# Side chains at a minibinder's interface with an ABM domain protein

The starting design was an 87-residue minibinder set against a bacterial ABM domain-containing protein.

Target sequence: MILVTTRMKVLSEKRLELSQTLTSLSDSTRMEKGCQSCDFCQSIEDENQLFLLEEWDTRENLMTHLKSEHFKVLLGAMNFLQEPYKRMFHTVFYPKGMGKISAGNKRQNLIRLSSNL

Starting binder: RRRRRRRLRLLLSSSELLEALLRAERRYRSAVRLFFSYLEMVKNGGNKIGESEEEIEEIKKGFRAHISSELRKYREAVEEVKEARER

Predicted structure:
Amino acid sequence: MILVTTRMKVLSEKRLELSQTLTSLSDSTRMEKGCQSCDFCQSIEDENQLFLLEEWDTRENLMTHLKSEHFKVLLGAMNFLQEPYKRMFHTVFYPKGMGKISAGNKRQNLIRLSSNL
Amino acid sequence: RRRRRRRLRLLLSSSELLEALLRAERRYRSAVRLFFSYLEMVKNGGNKIGESEEEIEEIKKGFRAHISSELRKYREAVEEVKEARER
Repeated sequence: MILVTTRMKVLSEKRLELSQTLTSLSDSTRMEKGCQSCDFCQSIEDENQLFLLEEWDTRENLMTHLKSEHFKVLLGAMNFLQEPYKRMFHTVFYPKGMGKISAGNKRQNLIRLSSNL
Repeated sequence: RRRRRRRLRLLLSSSELLEALLRAERRYRSAVRLFFSYLEMVKNGGNKIGESEEEIEEIKKGFRAHISSELRKYREAVEEVKEARER
């Protein structure tokens, strides 16, 4: 499984347009083949700090998404931030016998940064 | 087909239909405004991400497709309100 995190600190004057667009894009993305989840989030502590959290089953399905027209819209929207966006790709493994990750052990089992982007 | 649409509309309140219309309108308008902001930025030679001319054209194509989809959803919401009023 691949976890994709996108951090965006938006320009205040563009927050409404970006938030509405990201909501629409996440609705579309959620319906794509291989998308396990897609959540658009706003920080309670900073209304301009936005996140897009995605889970993809395979690299192939994620790569198809990255070529999609609605992903191109996301790329265009990333021009209206206070600072460059930060996107990370994590290959997530659930080792045999480790099962569900407890709160105290998340770092051991969840995150491996992909060098591919 | 007309009978099915009437039955489906009878399951939604006037308040729910109006909220859906307002949401669809906001999404459509936001998509258009964001695209115009993008076009203005490109026209002024400002591109913070350093997108190539090919990438810019692909992004424009994406925006046009997105706007078309949001417009269709907005038109459908308008039609649902109109059909509910005809009862």

The binder's second helix ran past the target's Glu17, Gln20 and Thr21 toward Phe80. A loop lay beside target Met78 and Asn79, and the third helix covered the stretch from Lys72 to Gly76. Every structure here, like every gain, loss or tie, is a computational estimate rather than a measurement. All swaps were in the binder, and each variant was built on the best design so far and compared with it.

## 1. Positions 31 and 61

We begin with Ala31 to Val in the second helix and Lys61 to Ser in the third, a pair computed to be highly unfavorable. The original residues had only grazed target Thr21 and Glu69, respectively, yet the variant could not be placed on the target reliably. A branched valine may have crowded a tight spot, though such faint contacts settle little.

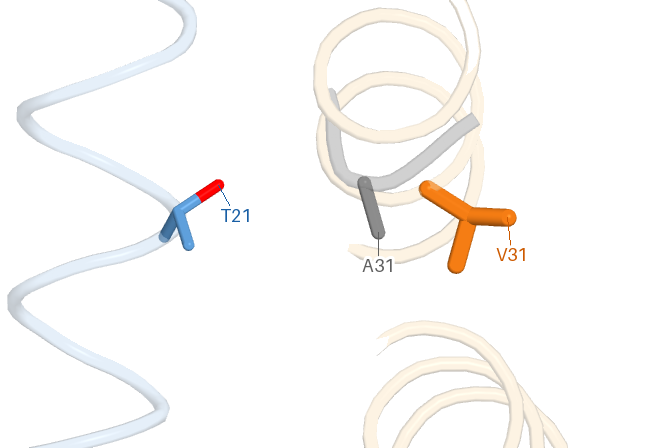
Ala31 to Val near target Thr21, with the variant overlaid on the earlier pose, the old side chain gray, the new one orange and the target blue. Each close-up shows one of several predicted models, with close polar atoms joined by dashes; the description keeps to bonds found in a majority of the models.

## 2. Positions 48 and 66

Lys48 to Asn in the loop, with His66 to Ile in the third helix, scored about level with the starting design. Asn48 kept the hydrogen bond to target Asn79, which used the binder's backbone. Histidine had rested on target Val73, while the nonpolar isoleucine also reached Ser24 and Leu25. Other contacts came and went, and neither swap was kept.

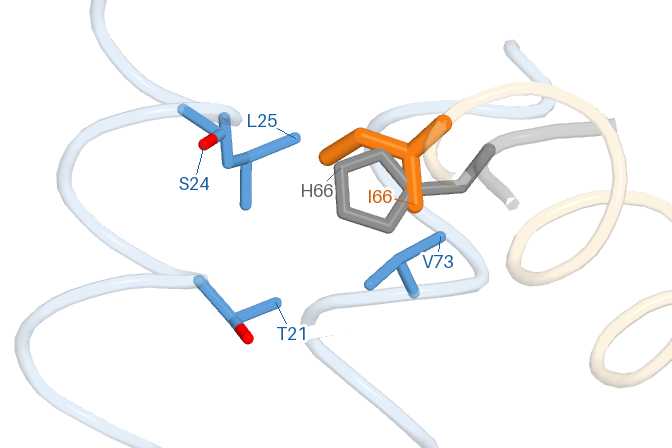
His66 to Ile beside target Thr21, Ser24, Leu25 and Val73.

## 3. Positions 38 and 63

With Tyr38 to Pro in the second helix and Phe63 to Glu in the third, the modelled interface deteriorated sharply. Both rings had covered target Gly76, with Tyr38 also meeting Phe80 and Phe63 meeting Val73. No dependable binding pose remained. Proline disrupts helices and glutamate is costly to bury against nonpolar surface, so either could have been responsible.

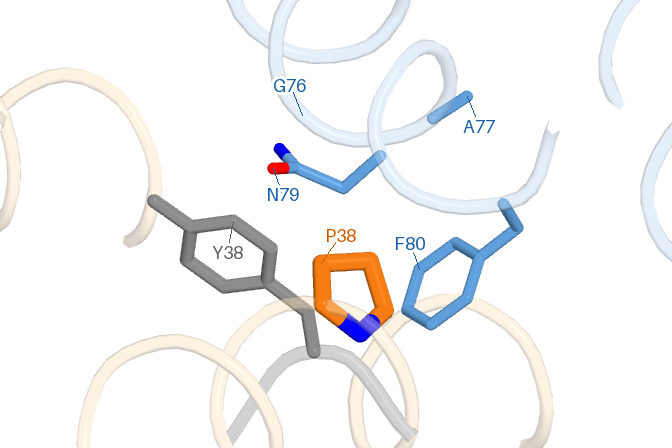
Tyr38 to Pro, overlaid on the earlier pose, near target Gly76, Ala77, Asn79 and Phe80.

## 4. Positions 49 and 70

The predicted effect of Ile49 to Val in the loop and Glu70 to Met in the third helix was neutral. The shorter valine still touched target Asn79 but no longer Met78. Methionine leaned on target Ser24, where glutamate had made a hydrogen bond. Both positions appeared to have some latitude, and the starting design stayed in place.

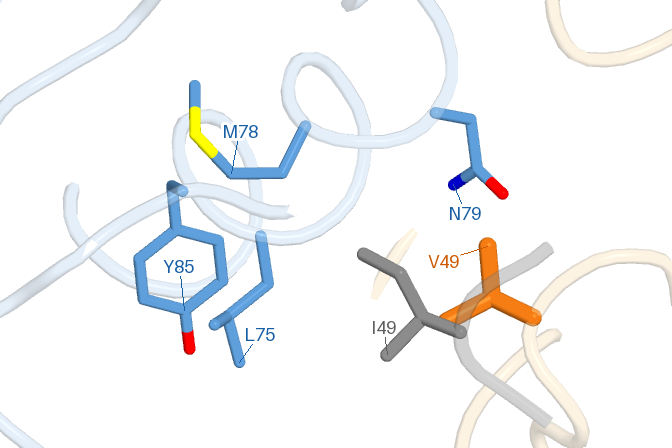
Ile49 to Val beside target Leu75, Met78, Asn79 and Tyr85.

## 5. Positions 34, 59 and 63

Next came Leu34 to Val in the second helix, with Ile59 to Leu and Phe63 to Tyr in the third; the variant scored far below the starting design. Residue 34 traded target Thr21 for Glu17, residue 59 lost Gly76, and the unchanged Tyr38 slipped off Phe80. Tyr63 added hydrogen bonding to the target backbone at Val73 and Ala77. New polar contacts, there and elsewhere, apparently could not make up for disturbed packing.

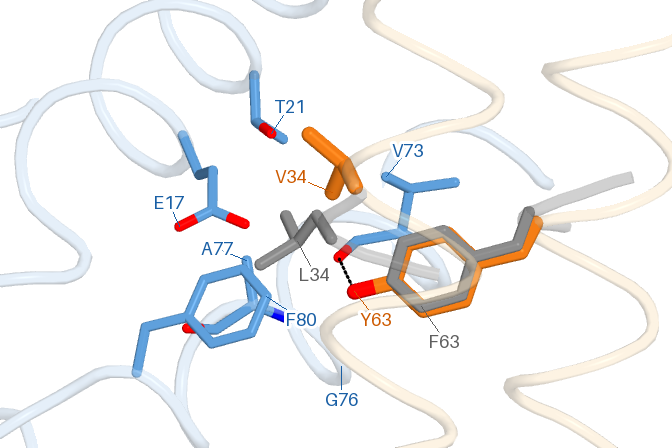
Leu34 to Val and Phe63 to Tyr among target Glu17, Thr21, Val73, Gly76, Ala77 and Phe80.

## 6. Positions 62 and 66

Gly62 to Ala and His66 to Phe, both in the third helix, were computed to be favorable. Glycine had hardly reached the target, whereas alanine settled against its Glu69. Phenylalanine extended histidine's contact with target Val73 to Thr21, Ser24 and Leu25, although binder Ile59 lost Leu75.

The ring plausibly filled a partly nonpolar patch between target helices, and alanine generally steadies a helix better than glycine. The credit cannot be divided, and both swaps entered the best design so far.

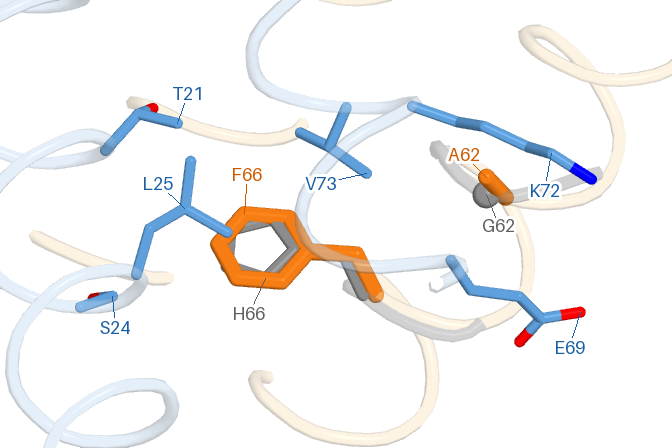
His66 to Phe and Gly62 to Ala against target Thr21, Ser24, Leu25, Glu69, Lys72 and Val73.

## 7. Positions 48, 51 and 65

After Lys48 to Pro and Glu51 to Gln in the loop, plus Ala65 to Lys in the third helix, the modelled interface improved. Pro48 rested on target Asn79 in place of the earlier backbone hydrogen bond. Glu51 had by now been only skimming the target, but Gln51 hydrogen-bonded to Asn79 and the backbone of Leu75. Lys65 formed a salt bridge with target Glu69, which alanine had merely brushed. Binder Ile49 also gained Tyr85, and Ile59 recovered Leu75.

Glutamine can donate hydrogen bonds that glutamate cannot, and proline may have stiffened the loop. All three swaps were carried forward, their separate shares unknown.

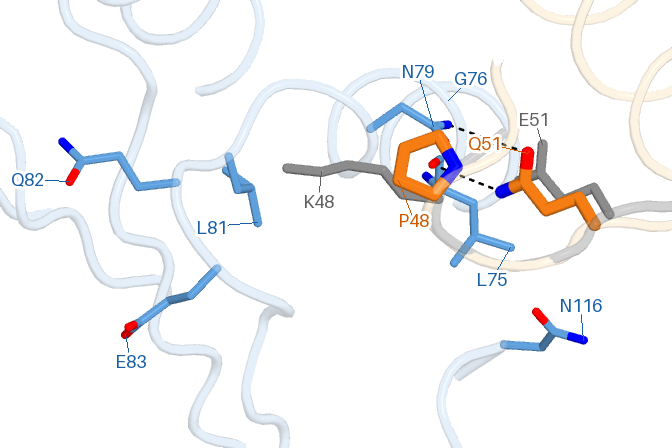
Glu51 to Gln and Lys48 to Pro near target Leu75, Gly76, Asn79 and Leu81.

## 8. Positions 49 and 69

Ile49 to Leu in the loop and Ser69 to Glu in the third helix left the predicted binding essentially unchanged. Leucine covered the same target residues as its isomer: Met78, Asn79 and Tyr85. Serine had lacked a lasting partner, and the new glutamate hydrogen-bonded to target His70. That bond brought no evident benefit, perhaps because water competed for it, and the pair was set aside.

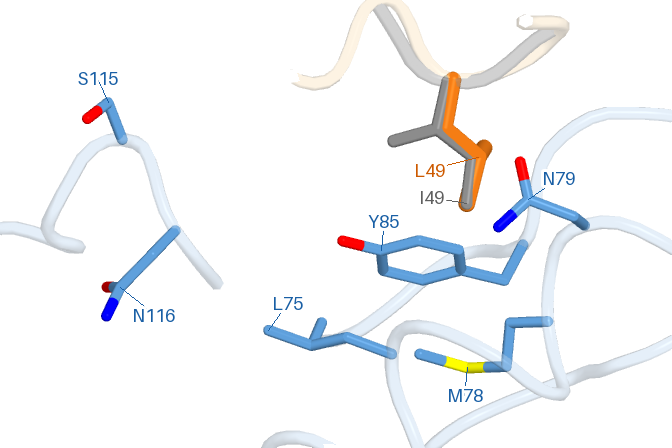
Ile49 to Leu beside target Leu75, Met78, Asn79 and Tyr85.

## 9. Positions 23, 30 and 70

Arg23 to Gln and Ser30 to Ala in the second helix, with Glu70 to Gln in the third, scored on a par with the best design so far. Residue 23 had no regular target partner in either form. Alanine lay against target Glu17 and Gln20 just as serine had, suggesting that the hydroxyl was dispensable. Gln70 gave up the hydrogen bond to target Ser24. None was retained.

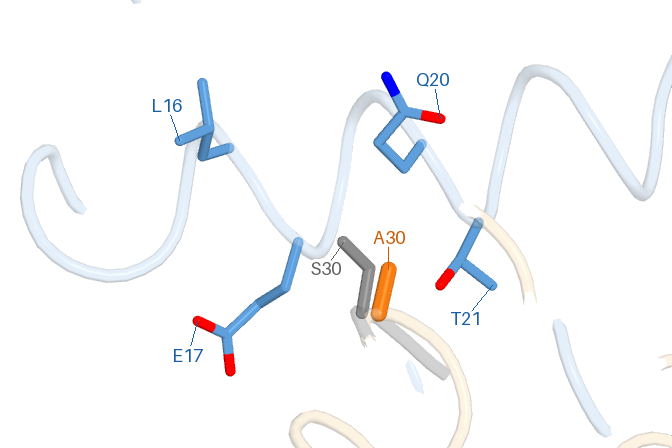
Ser30 to Ala near target Leu16, Glu17, Gln20 and Thr21.

## 10. Positions 55 and 65

In the third helix, Glu55 to Asp and Lys65 to Met were computed to make little difference. Neither acid at 55 engaged the target consistently. Methionine replaced the salt bridge to target Glu69 with simple packing, which suggests that a long side chain could serve there without a charge. The best design so far kept its glutamate and lysine.

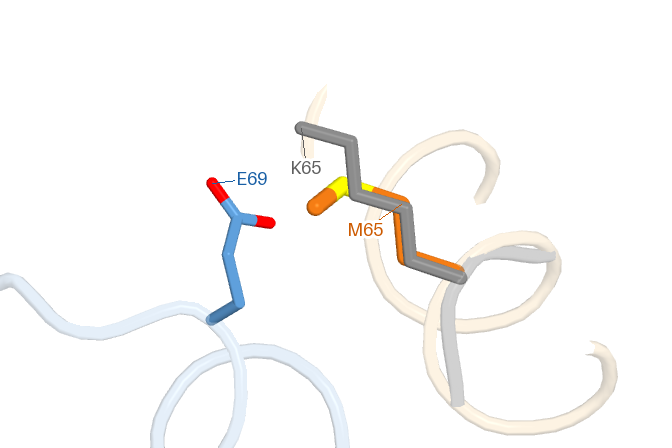
Lys65 to Met next to target Glu69.

## 11. Positions 31 and 34

For Ala31 to Lys and Leu34 to Ala, both in the second helix, the predicted effect was strongly negative. Ala31 had sat at the fringe of target Thr21, while Leu34 had nestled among Leu18, Thr21, Ala77 and Phe80. The variant had no trustworthy placement. Shrinking the leucine probably left a hydrophobic gap, and lysine may have been too large at 31.

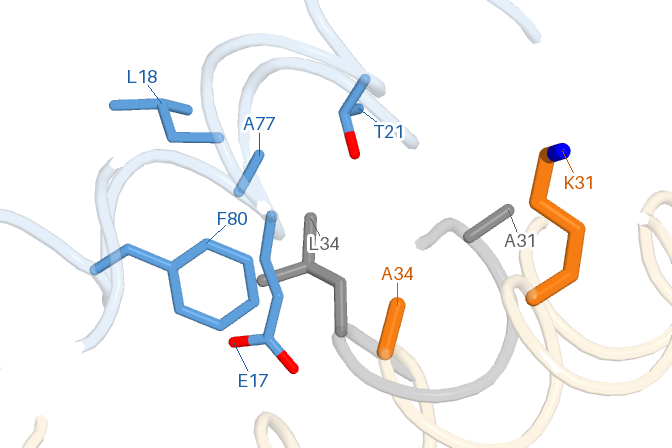
Leu34 to Ala and Ala31 to Lys with target Glu17, Leu18, Thr21, Ala77 and Phe80.

## 12. Positions 30, 49 and 87

Combining Ser30 to Ala, Ile49 to Leu and, at the binder's tail, Arg87 to Gln left the modelled interface about as good as before. Ala30 preserved the contacts with target Glu17 and Gln20, and Leu49 those with Met78, Asn79 and Tyr85. Residue 87 had no stable target contact either way. Similar side chains again seemed interchangeable at 30 and 49, and nothing was adopted.

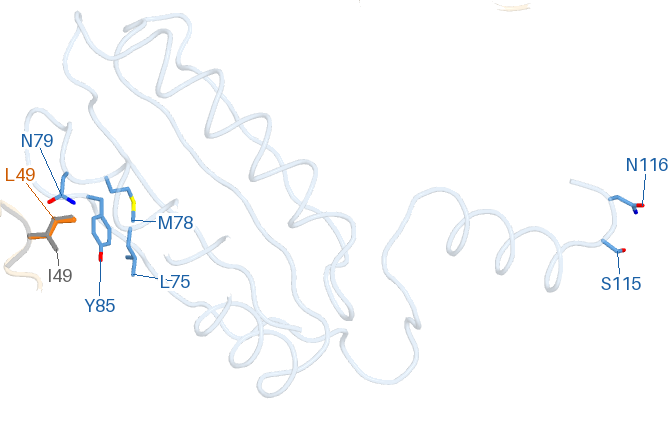
Ile49 to Leu with target Met78, Asn79 and Tyr85 nearby.

## 13. Positions 27, 41 and 49

A variant carrying Arg27 to Asn and Met41 to Lys in the second helix, along with Ile49 to Leu, was expected to be a weaker binder. Asparagine lost arginine's salt bridge to target Asp27 and touched Ser24 instead. Lys41 kept methionine's contacts with target Asn79 and Phe80, but brought a charge near that nonpolar ring. Since Leu49 held its contacts and had been tolerated before, the other swaps were the likelier causes.

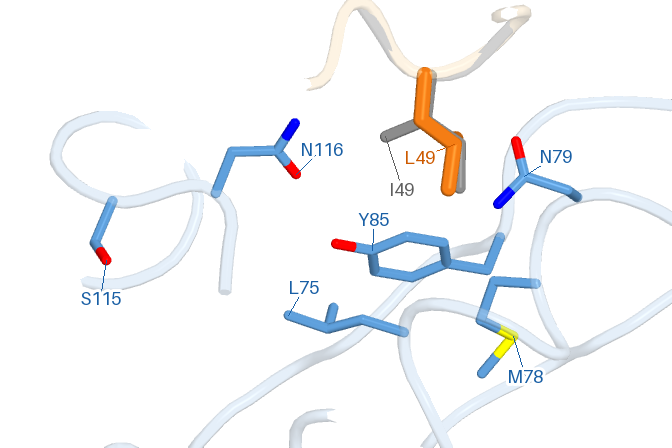
Ile49 to Leu in the vicinity of target Leu75, Met78, Asn79 and Tyr85.

## 14. Positions 27, 30 and 37

Along the second helix, Arg27 to Asn, Ser30 to Asp and Ser37 to Leu together scored far below the best design so far. The bridge to target Asp27 vanished again. Asp30 gained a backbone hydrogen bond to target Thr21 but left Glu17, possibly through repulsion between the acids. Leu37 pressed on target Lys14, Glu17 and Phe80, without serine's hydrogen bond to Lys14. Binder Leu34, Phe63 and Phe66 each lost some packing, hinting that the bulkier residues had unseated the binder.

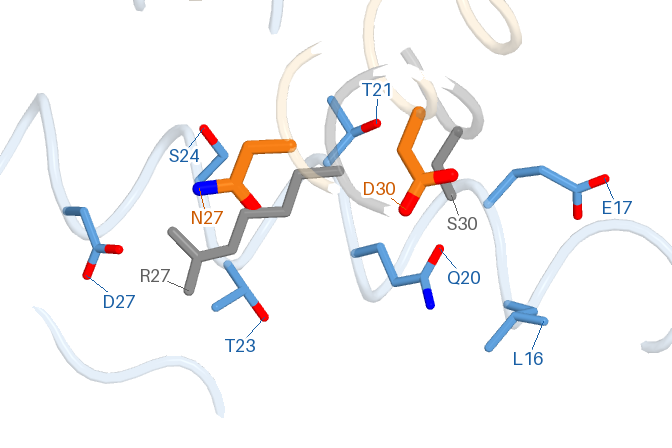
Ser30 to Asp and Arg27 to Asn facing target Glu17, Gln20, Thr21, Ser24 and Asp27.

## 15. Positions 51, 62 and 63

When Gln51 to Tyr in the loop joined Ala62 to Leu and Phe63 to Ile in the third helix, the modelled interface deteriorated severely. Previously, Gln51 had bonded to target Leu75 and Asn79, Ala62 had fitted against Glu69 and Lys72, and Phe63 had covered Val73 and Gly76. With no credible pose for the variant, crowding at 51 or 62 and the missing ring at 63 all remained possible explanations.

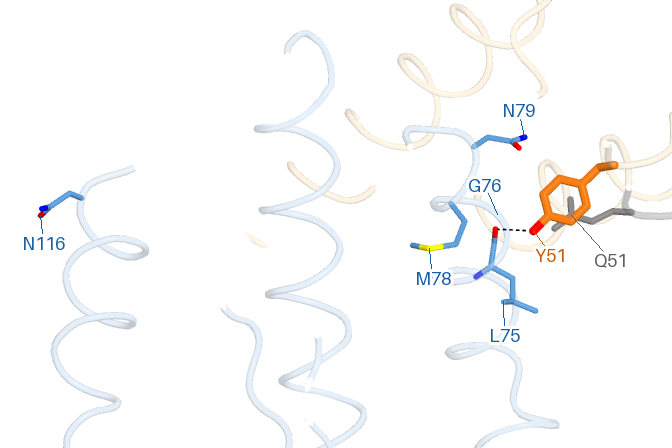
Gln51 to Tyr near target Leu75, Gly76, Met78 and Asn79.

## 16. Positions 37, 59 and 70

Ser37 to Asp in the second helix, with Ile59 to Leu and Glu70 to Gln in the third, was computed to be unfavorable. Asp37 turned the hydrogen bond with target Lys14 into a salt bridge. However, Leu59 kept only Gly76, losing Lys72 and Leu75, and binder Tyr38, Met41 and Gln51 also shed contacts. Gln70 drew back from target Ser24, as it had in an earlier neutral variant. Poorer fit at 59, or aspartate's charge beside target Phe80, may have outweighed the new bridge.

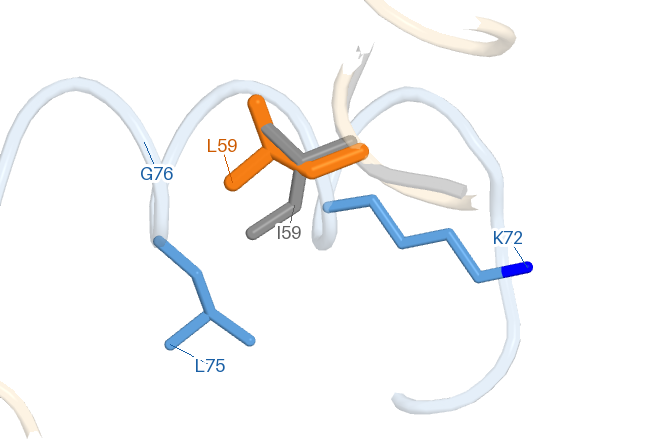
Ile59 to Leu against target Lys72, Leu75 and Gly76.

## What the predictions favor

The best design overall was variant 7, carrying Lys48 to Pro, Glu51 to Gln, Gly62 to Ala, Ala65 to Lys and His66 to Phe. Its interface was confidently modelled, and it was expected to be a stronger binder than the starting design.

Final binder: RRRRRRRLRLLLSSSELLEALLRAERRYRSAVRLFFSYLEMVKNGGNPIGQSEEEIEEIKKAFRKFISSELRKYREAVEEVKEARER

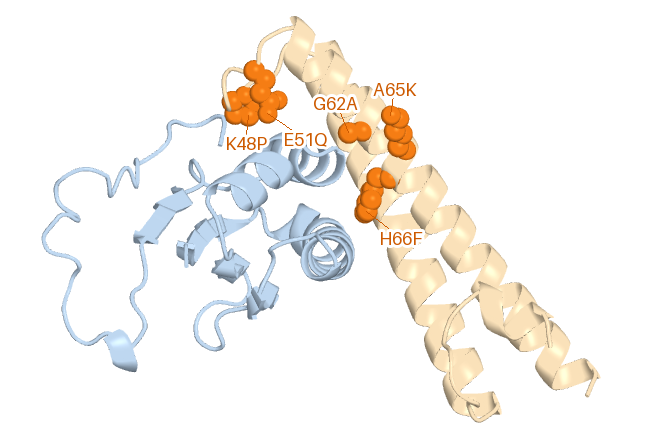
The final complex, with the target pale blue, the binder pale orange and the side chains that differ from the start as orange spheres.

The predictions favored a closely fitted hydrophobic center: binder Leu34, Tyr38 and Met41 around target Phe80, Ile59 and Phe63 over Gly76, and Phe66 spanning Leu25 and Val73. Small residues suited binder positions 30, 31, 37 and 62.

Around that center, they favored Arg27 opposite target Asp27, and a loop with Pro48 and the hydrogen-bonding Gln51 at target Asn79. Position 49 accepted aliphatic side chains, 65 took lysine or methionine, and 70 was permissive.

Because swaps came in groups, the cautions are inferences. The predictions argued against shrinking Leu34, enlarging the small residues, replacing the central rings, putting proline in the second helix or bringing charge near target Phe80. They also warned against trading good packing for an extra hydrogen bond or salt bridge.